Design review of a minibinder against an arsenical resistance operon repressor

The starting design is a 65-residue helical minibinder that rests its second and third helices against the target, an arsenical resistance operon repressor from the Terrabacteria group.

Target sequence: MTVADAERVARVFKALGDPTRVRLLSLIAAGAGGEACICDLTEPVGLSQGTVSHHMKLLADAGLVTREQRGKWAYFALNGDAMDAAADSLRAV

Starting design: PPAYAVELRRLQRRYPGPLASAEEYWDAMYGLGSVAEQAKDDGDPEIEAAALAFDQEVLETWKRR

Computed backbone of the complex, before any changes:
């Protein structure tokens, strides 16, 4: 594994290394159609919309979720290919 | 003062009125969430609470648009 590959993999696992972000991923996966509105994520995790938005940006920047603006609200879905790539990367160390 | 306290004041000045777009809403929310998390990590409950209070104000303004 090259230094560049290790840095890329580490950025993904840093994004996953937070219990709130793991819970958010689980909530999105369980959502109708495999997606969730940001407006429905705040109550289950007990956080403000700004704090949830912060966590969602970290996940999106790591490529783990996709974001779609629908009117006033953003909807998030898991990036299944990125999730699979992360699991494969862990096995390749 | 800590960088996150400076950022809170900037956001409070920038977003006291109606938000022009969903992009502005997202930018405000990202900023406020980041401030709250940094203040929490630094053990700064006063700034954390102020960020969360302003978060709620921005959310309520956005809901009414």
């Amino acid at each position: 594994m090259t230094v560049a590959d290790a840095e890329r993999v580490a950025r993904v696992f840093k994004a996953l290394g937070d219990p709130t972000r793991v819970r958010l991923l689980s909530l999105i996966a369980a959502g109708a159609g495999g997606e969730a509105c940001i407006c429905d994520l705040t109550e289950p995790v007990g956080l403000s919309q700004g704090t949830v938005s912060h966590h969602m940006k970290l996940l999106a920047d790591a490529g783990l979720v996709t974001r779609e603006q629908r009117g006033k609200w953003a909807y998030f879905a898991l990036n299944g290919d990125a999730m699979d790539a992360a699991a494969d990367s862990l096995r390749a160390v | 003062p800590p960088a996150y306290a400076v950022e809170l004041r900037r956001l409070q000045r920038r977003y006291p009125g109606p938000l022009a777009s969903a992009e502005e809403y997202w930018d405000a929310m990202y900023g406020l969430g980041s401030v709250a998390e940094q203040a929490k990590d630094d053990g700064d409950p006063e700034i954390e609470a102020a960020a969360l209070a302003f978060d709620q104000e921005v959310l309520e303004t956005w809901k009414r648009r």

All structures and outcomes here are computed predictions, untested by experiment.

On the binder's second helix, Y25 and M29 meet target Q49, while W26 lies among target I38, S53, R67, A74 and F76. On the third, D55 hydrogen-bonds to target S48 and G50, and L59, W62 and K63 gather around target W73. Each variant makes one swap in the template, the best design so far, which is initially the starting design.

1. S34N lengthens a second-helix serine that grazes target H54. The model suggests that the swap has little effect on recognition of the target, and the template stays. Asparagine reaches far enough to hydrogen-bond to H54, but this may only replace a bond to water.

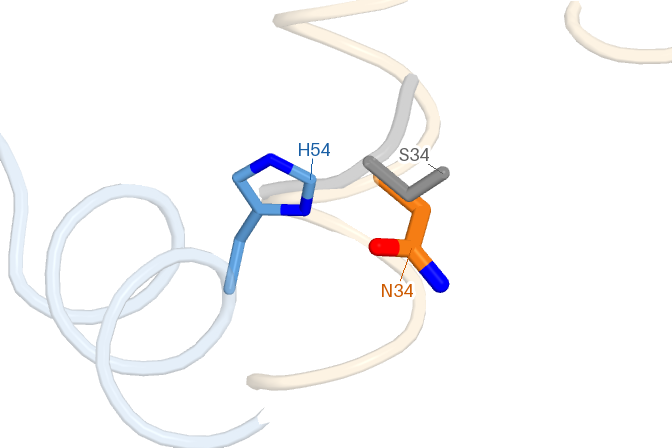
S34N beside target H54, with the old side chain gray, the new one orange and target residues blue. Dashes in these pictures mark polar contacts in a single prediction; only those that persist from model to model count as bonds in the text.

2. K63D reverses the charge of a third-helix lysine that leans on target W73 and bonds through its backbone to target K72. The binder is expected to grip about as tightly as the template, which stands. Aspartate keeps that bond and adds a salt bridge to K72, perhaps offset by losing the W73 contact and one of binder W62's bonds to K72.

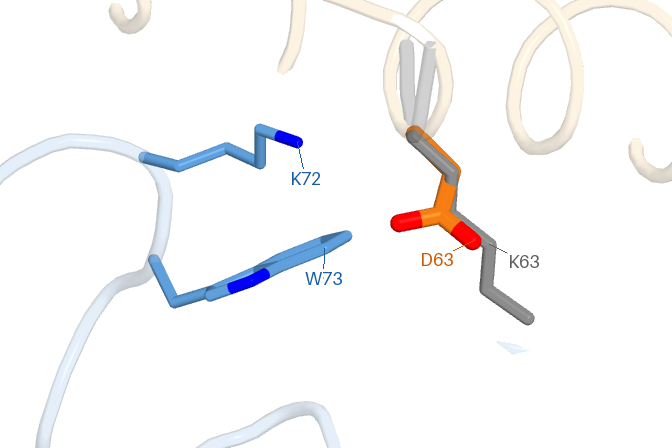
K63D with target K72 and W73.

3. L52P replaces a third-helix leucine in slight contact with target S48 and T51. Compared with the template, it is predicted to reduce affinity sharply and is dropped. The binder has no reliable placement. Proline lacks the amide hydrogen a helix needs, so it probably distorts the stretch leading to binder D55.

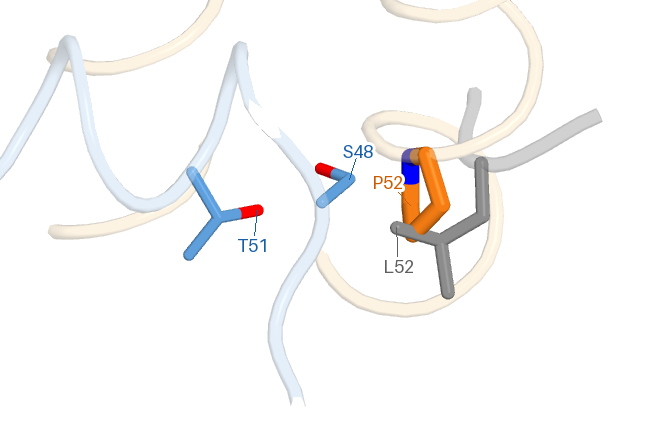
L52P near target S48 and T51.

4. L59F puts a ring in place of the third-helix leucine resting on target W73. Modelled affinity holds, and the template is unchanged. Phenylalanine touches target Q49 as well as W73, and binder S34 gains a hydrogen bond to target H54, but the extra contact apparently adds little.

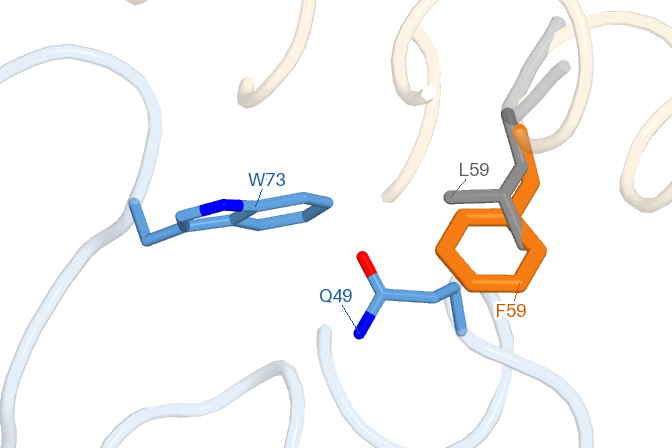
L59F with target Q49 and W73.

5. M29E introduces a charge where a second-helix methionine covers target Q49 and G50. The model suggests that this severely hinders recognition, so methionine stays. The binder sits differently, and glutamate makes no lasting contact with the target. Burying a carboxylate where a nonpolar chain fits is likely too costly.

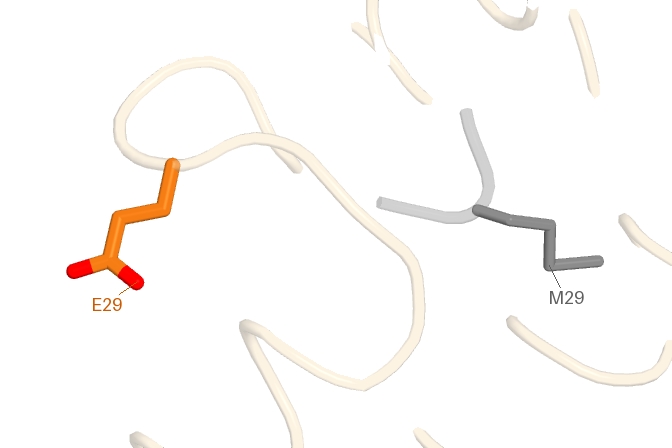
M29E with the old binder laid onto the new pose and no target residue close enough to draw.

6. R64W replaces an arginine at the end of the third helix that brushes target K72. The binder is expected to grip more loosely than the template, and the swap is set aside. Tryptophan finds no consistent partner on the target. An exposed bulky ring may be the liability, though the contacts explain little.

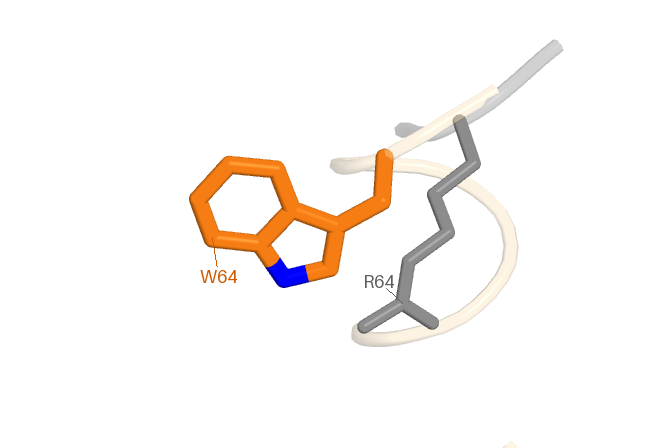
R64W, with no target residue near enough to show.

7. G33V adds a branched side chain at a second-helix glycine that skims target G50, T51 and H54. It is predicted to reduce affinity greatly and is not kept. No dependable bound arrangement emerges, plausibly because the two helices pass too closely to admit valine.

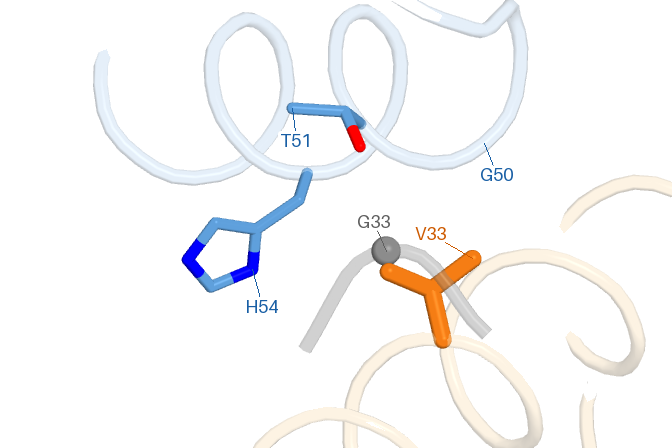
G33V facing target G50, T51 and H54.

8. D55M removes the third-helix aspartate that hydrogen-bonds to target S48 and the backbone of target G50. Computed affinity falls steeply, and the template stands. The model cannot place the binder with confidence. Aspartate likely satisfies exposed donors at the start of a target helix, a job methionine does poorly.

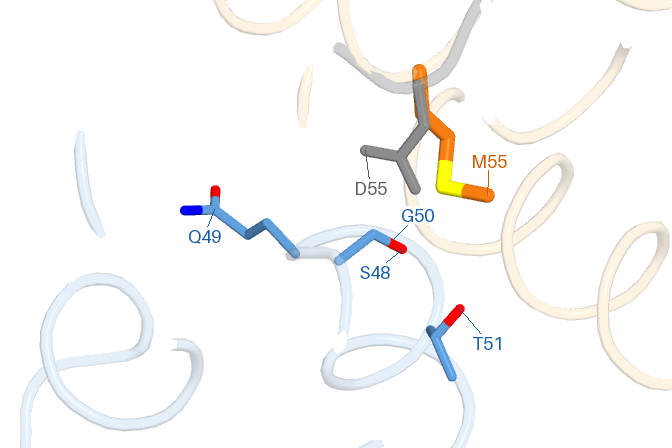
D55M beside target S48, Q49, G50 and T51.

9. E37P replaces a second-helix glutamate lying against target T51 and H54. The model suggests that recognition suffers badly, so glutamate remains. The binder's position becomes uncertain. Proline may both bend the helix and remove useful contact, and this variant cannot separate the two.

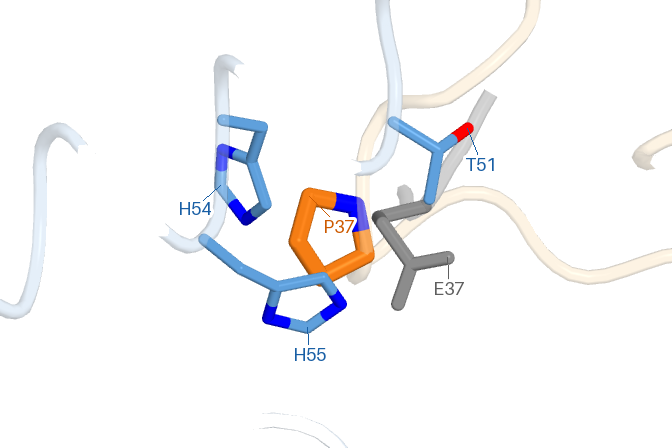
E37P laid onto the earlier design's pose, with target T51, H54 and H55.

10. D55L puts leucine in place of the aspartate bonded to target S48 and G50. The binder is expected to grip far more loosely than the template, and the swap is discarded. No trustworthy pose results. Leucine branches like aspartate but its side chain cannot hydrogen-bond, suggesting that shape alone is insufficient.

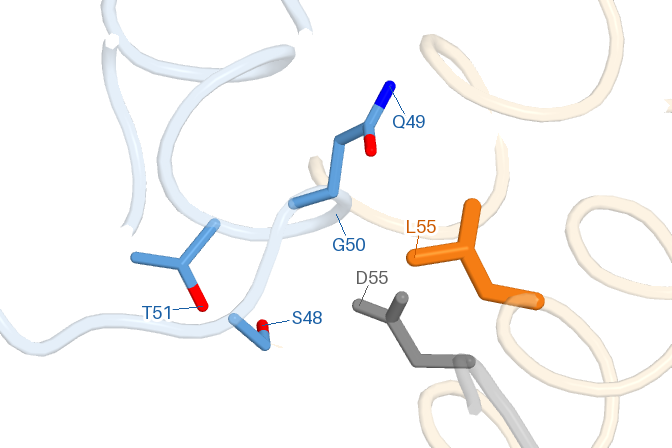
D55L with target S48, Q49, G50 and T51.

11. L59T trades the leucine against target W73 for a smaller, polar residue. It is predicted to preserve affinity, leaving the template as it is. Threonine only grazes target Q49, and binder Y25 loses its hydrogen bond to that residue. With phenylalanine also tolerated, packing at position 59 seems to matter little.

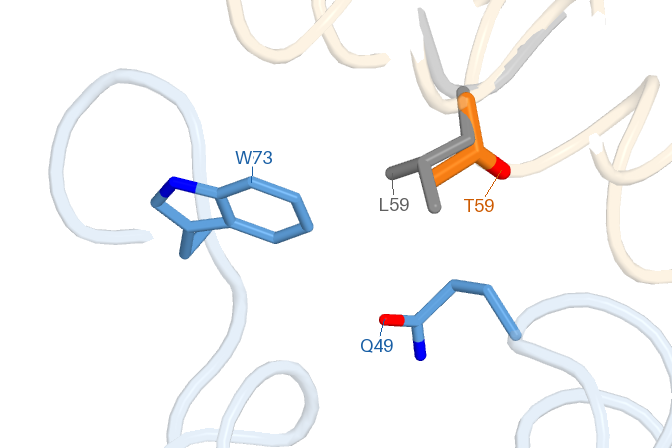
L59T near target Q49 and W73.

12. R64D reverses the charge of the arginine at the fringe of target K72. Modelled affinity is about level, and the template keeps arginine. Aspartate touches K72 just as lightly. Positive charge thus appears dispensable here, which points to bulk or hydrophobicity as tryptophan's problem.

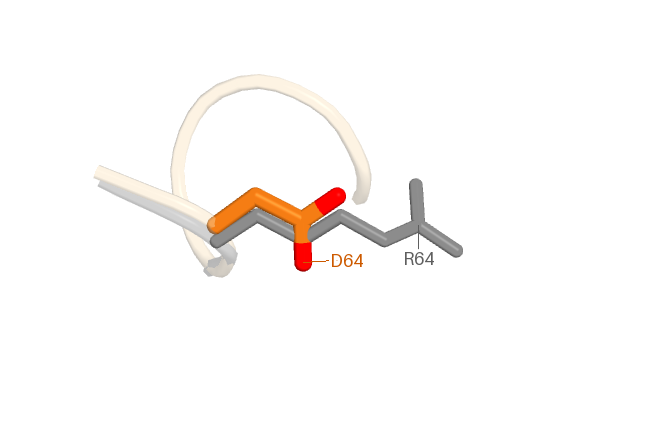
R64D, with no target residue within drawing distance.

13. D55E adds one methylene to the aspartate that bonds to target S48 and G50. The model suggests that this hinders recognition, so aspartate stays. Glutamate keeps both bonds, adds one to the backbone of target Q49 and presses against G50. These contacts do not explain the loss, though the longer chain may fit only with strain.

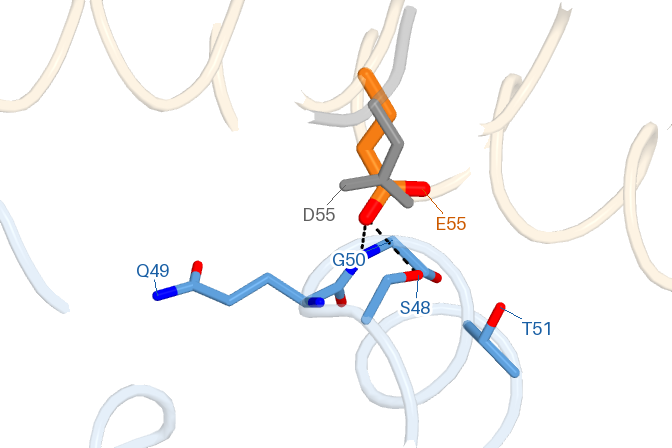
D55E against target S48, Q49, G50 and T51.

14. A36I enlarges a second-helix alanine that just reaches target T51. The binder is expected to grip more tightly than the template, and this variant takes its place. Isoleucine lightly touches both target S48 and T51. Such slight contact is an incomplete explanation; the added bulk may fill space at the interface edge or steady the binder's helices.

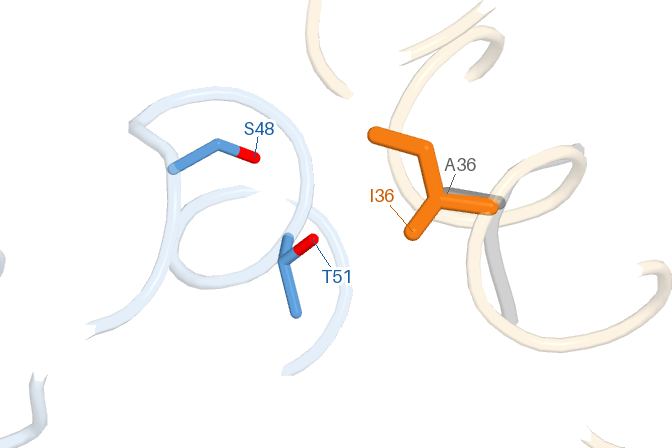
A36I beside target S48 and T51.

15. A22K puts a long, charged side chain where a second-helix alanine meets target Q69. Compared with the template, which now carries I36, it is predicted to preserve affinity and is not adopted. Lysine still lies against Q69, with small contact shifts elsewhere. Its charged tip can probably stay in water.

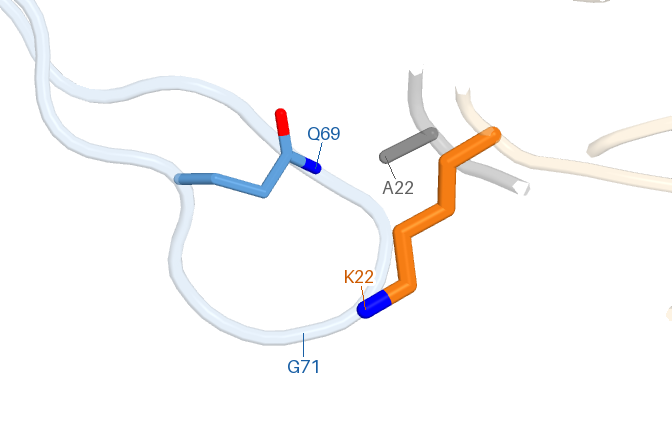
A22K with target Q69 and G71.

16. R65Q neutralizes the side chain of the binder's last residue, which in the current template only brushes target K72. Computed affinity increases, and the swap joins I36 in the template. Q65 hydrogen-bonds to K72 through its backbone. Arginine makes that bond in the starting design too, so reduced repulsion from the lysine may be the benefit.

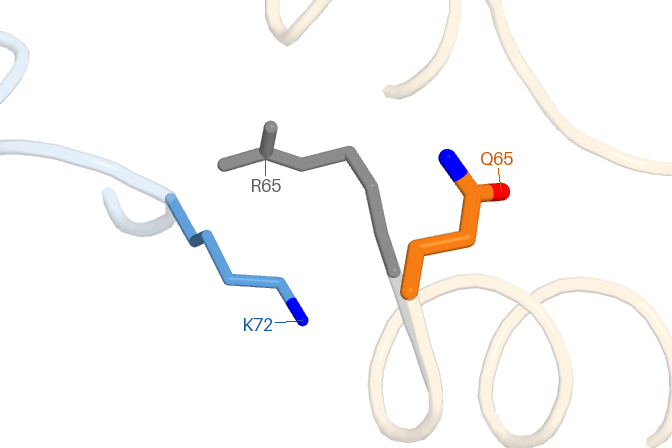
R65Q next to target K72.

17. G33S places a small polar side chain at the glycine passing close to target G50, T51 and H54. The model suggests that this hinders recognition, and glycine is retained. Serine presses on G50 and some nearby contacts form, but binder W26 loses target R67 and binder E37 loses T51. As with valine, crowding is the likely cause, though milder.

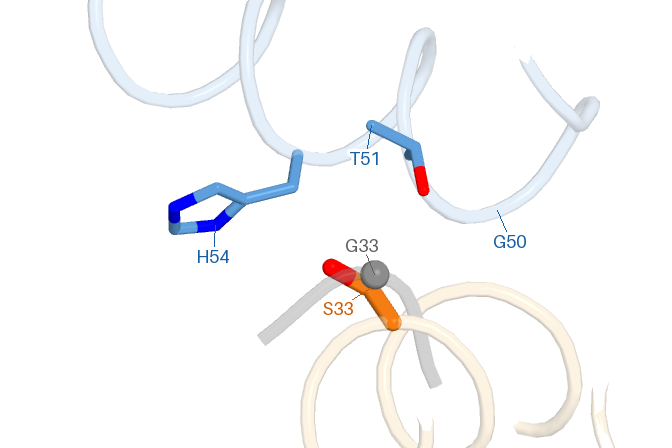
G33S facing target G50, T51 and H54.

18. Y30V shrinks a second-helix tyrosine that lies against target H54 and K57. The binder is expected to grip more tightly than the template, and the swap is carried forward. Valine sits against target S53 and K57, while binder W26 gains contact with target M56 and binder E37 with H54. Removing the ring may let the helix seat more closely.

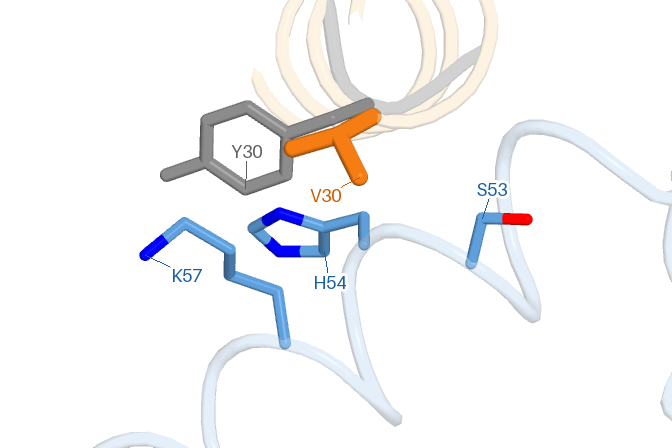
Y30V with target S53, H54 and K57.

The best design overall combines Y30V, A36I and R65Q. It is predicted to bind far better than the starting design, and its interface is modelled with confidence.

Final design: PPAYAVELRRLQRRYPGPLASAEEYWDAMVGLGSVIEQAKDDGDPEIEAAALAFDQEVLETWKRQ

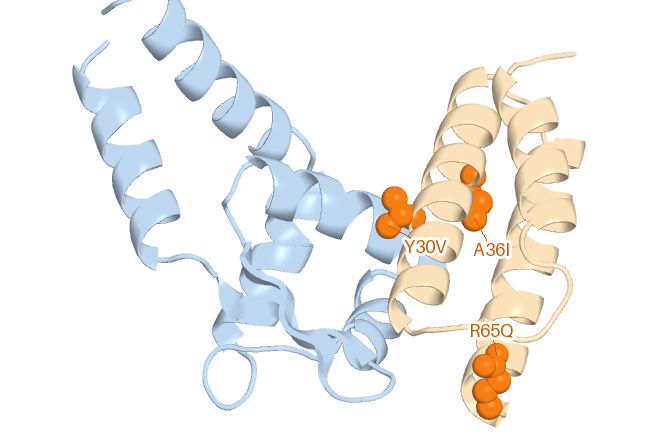
The final complex, with the target pale blue, the binder pale orange and side chains that differ from the start as orange spheres.

The predictions favor a binder that fits closely along the target helix from Q49 to K57. Binder position 55 needs aspartate to bond to target S48 and G50; glutamate is worse, and the nonpolar replacements are far worse. Position 29 favors nonpolar methionine over glutamate, and position 33 favors glycine. Nearby, compact valine is preferred at 30 and larger, nonpolar isoleucine at 36. Binder Y25, W26 and W62 provide broad aromatic contact, although no variant tests them. At the tail, near target K72, position 65 favors neutral glutamine over arginine.

Binder positions 22, 34, 59 and 63 tolerate the swaps tried, and an added hydrogen bond or salt bridge there brings no predicted gain. The things to avoid are proline within the contacting helices, as at 37 and 52, added bulk at 33, an acid at 29, tryptophan at 64 and loss of the short carboxylate at 55.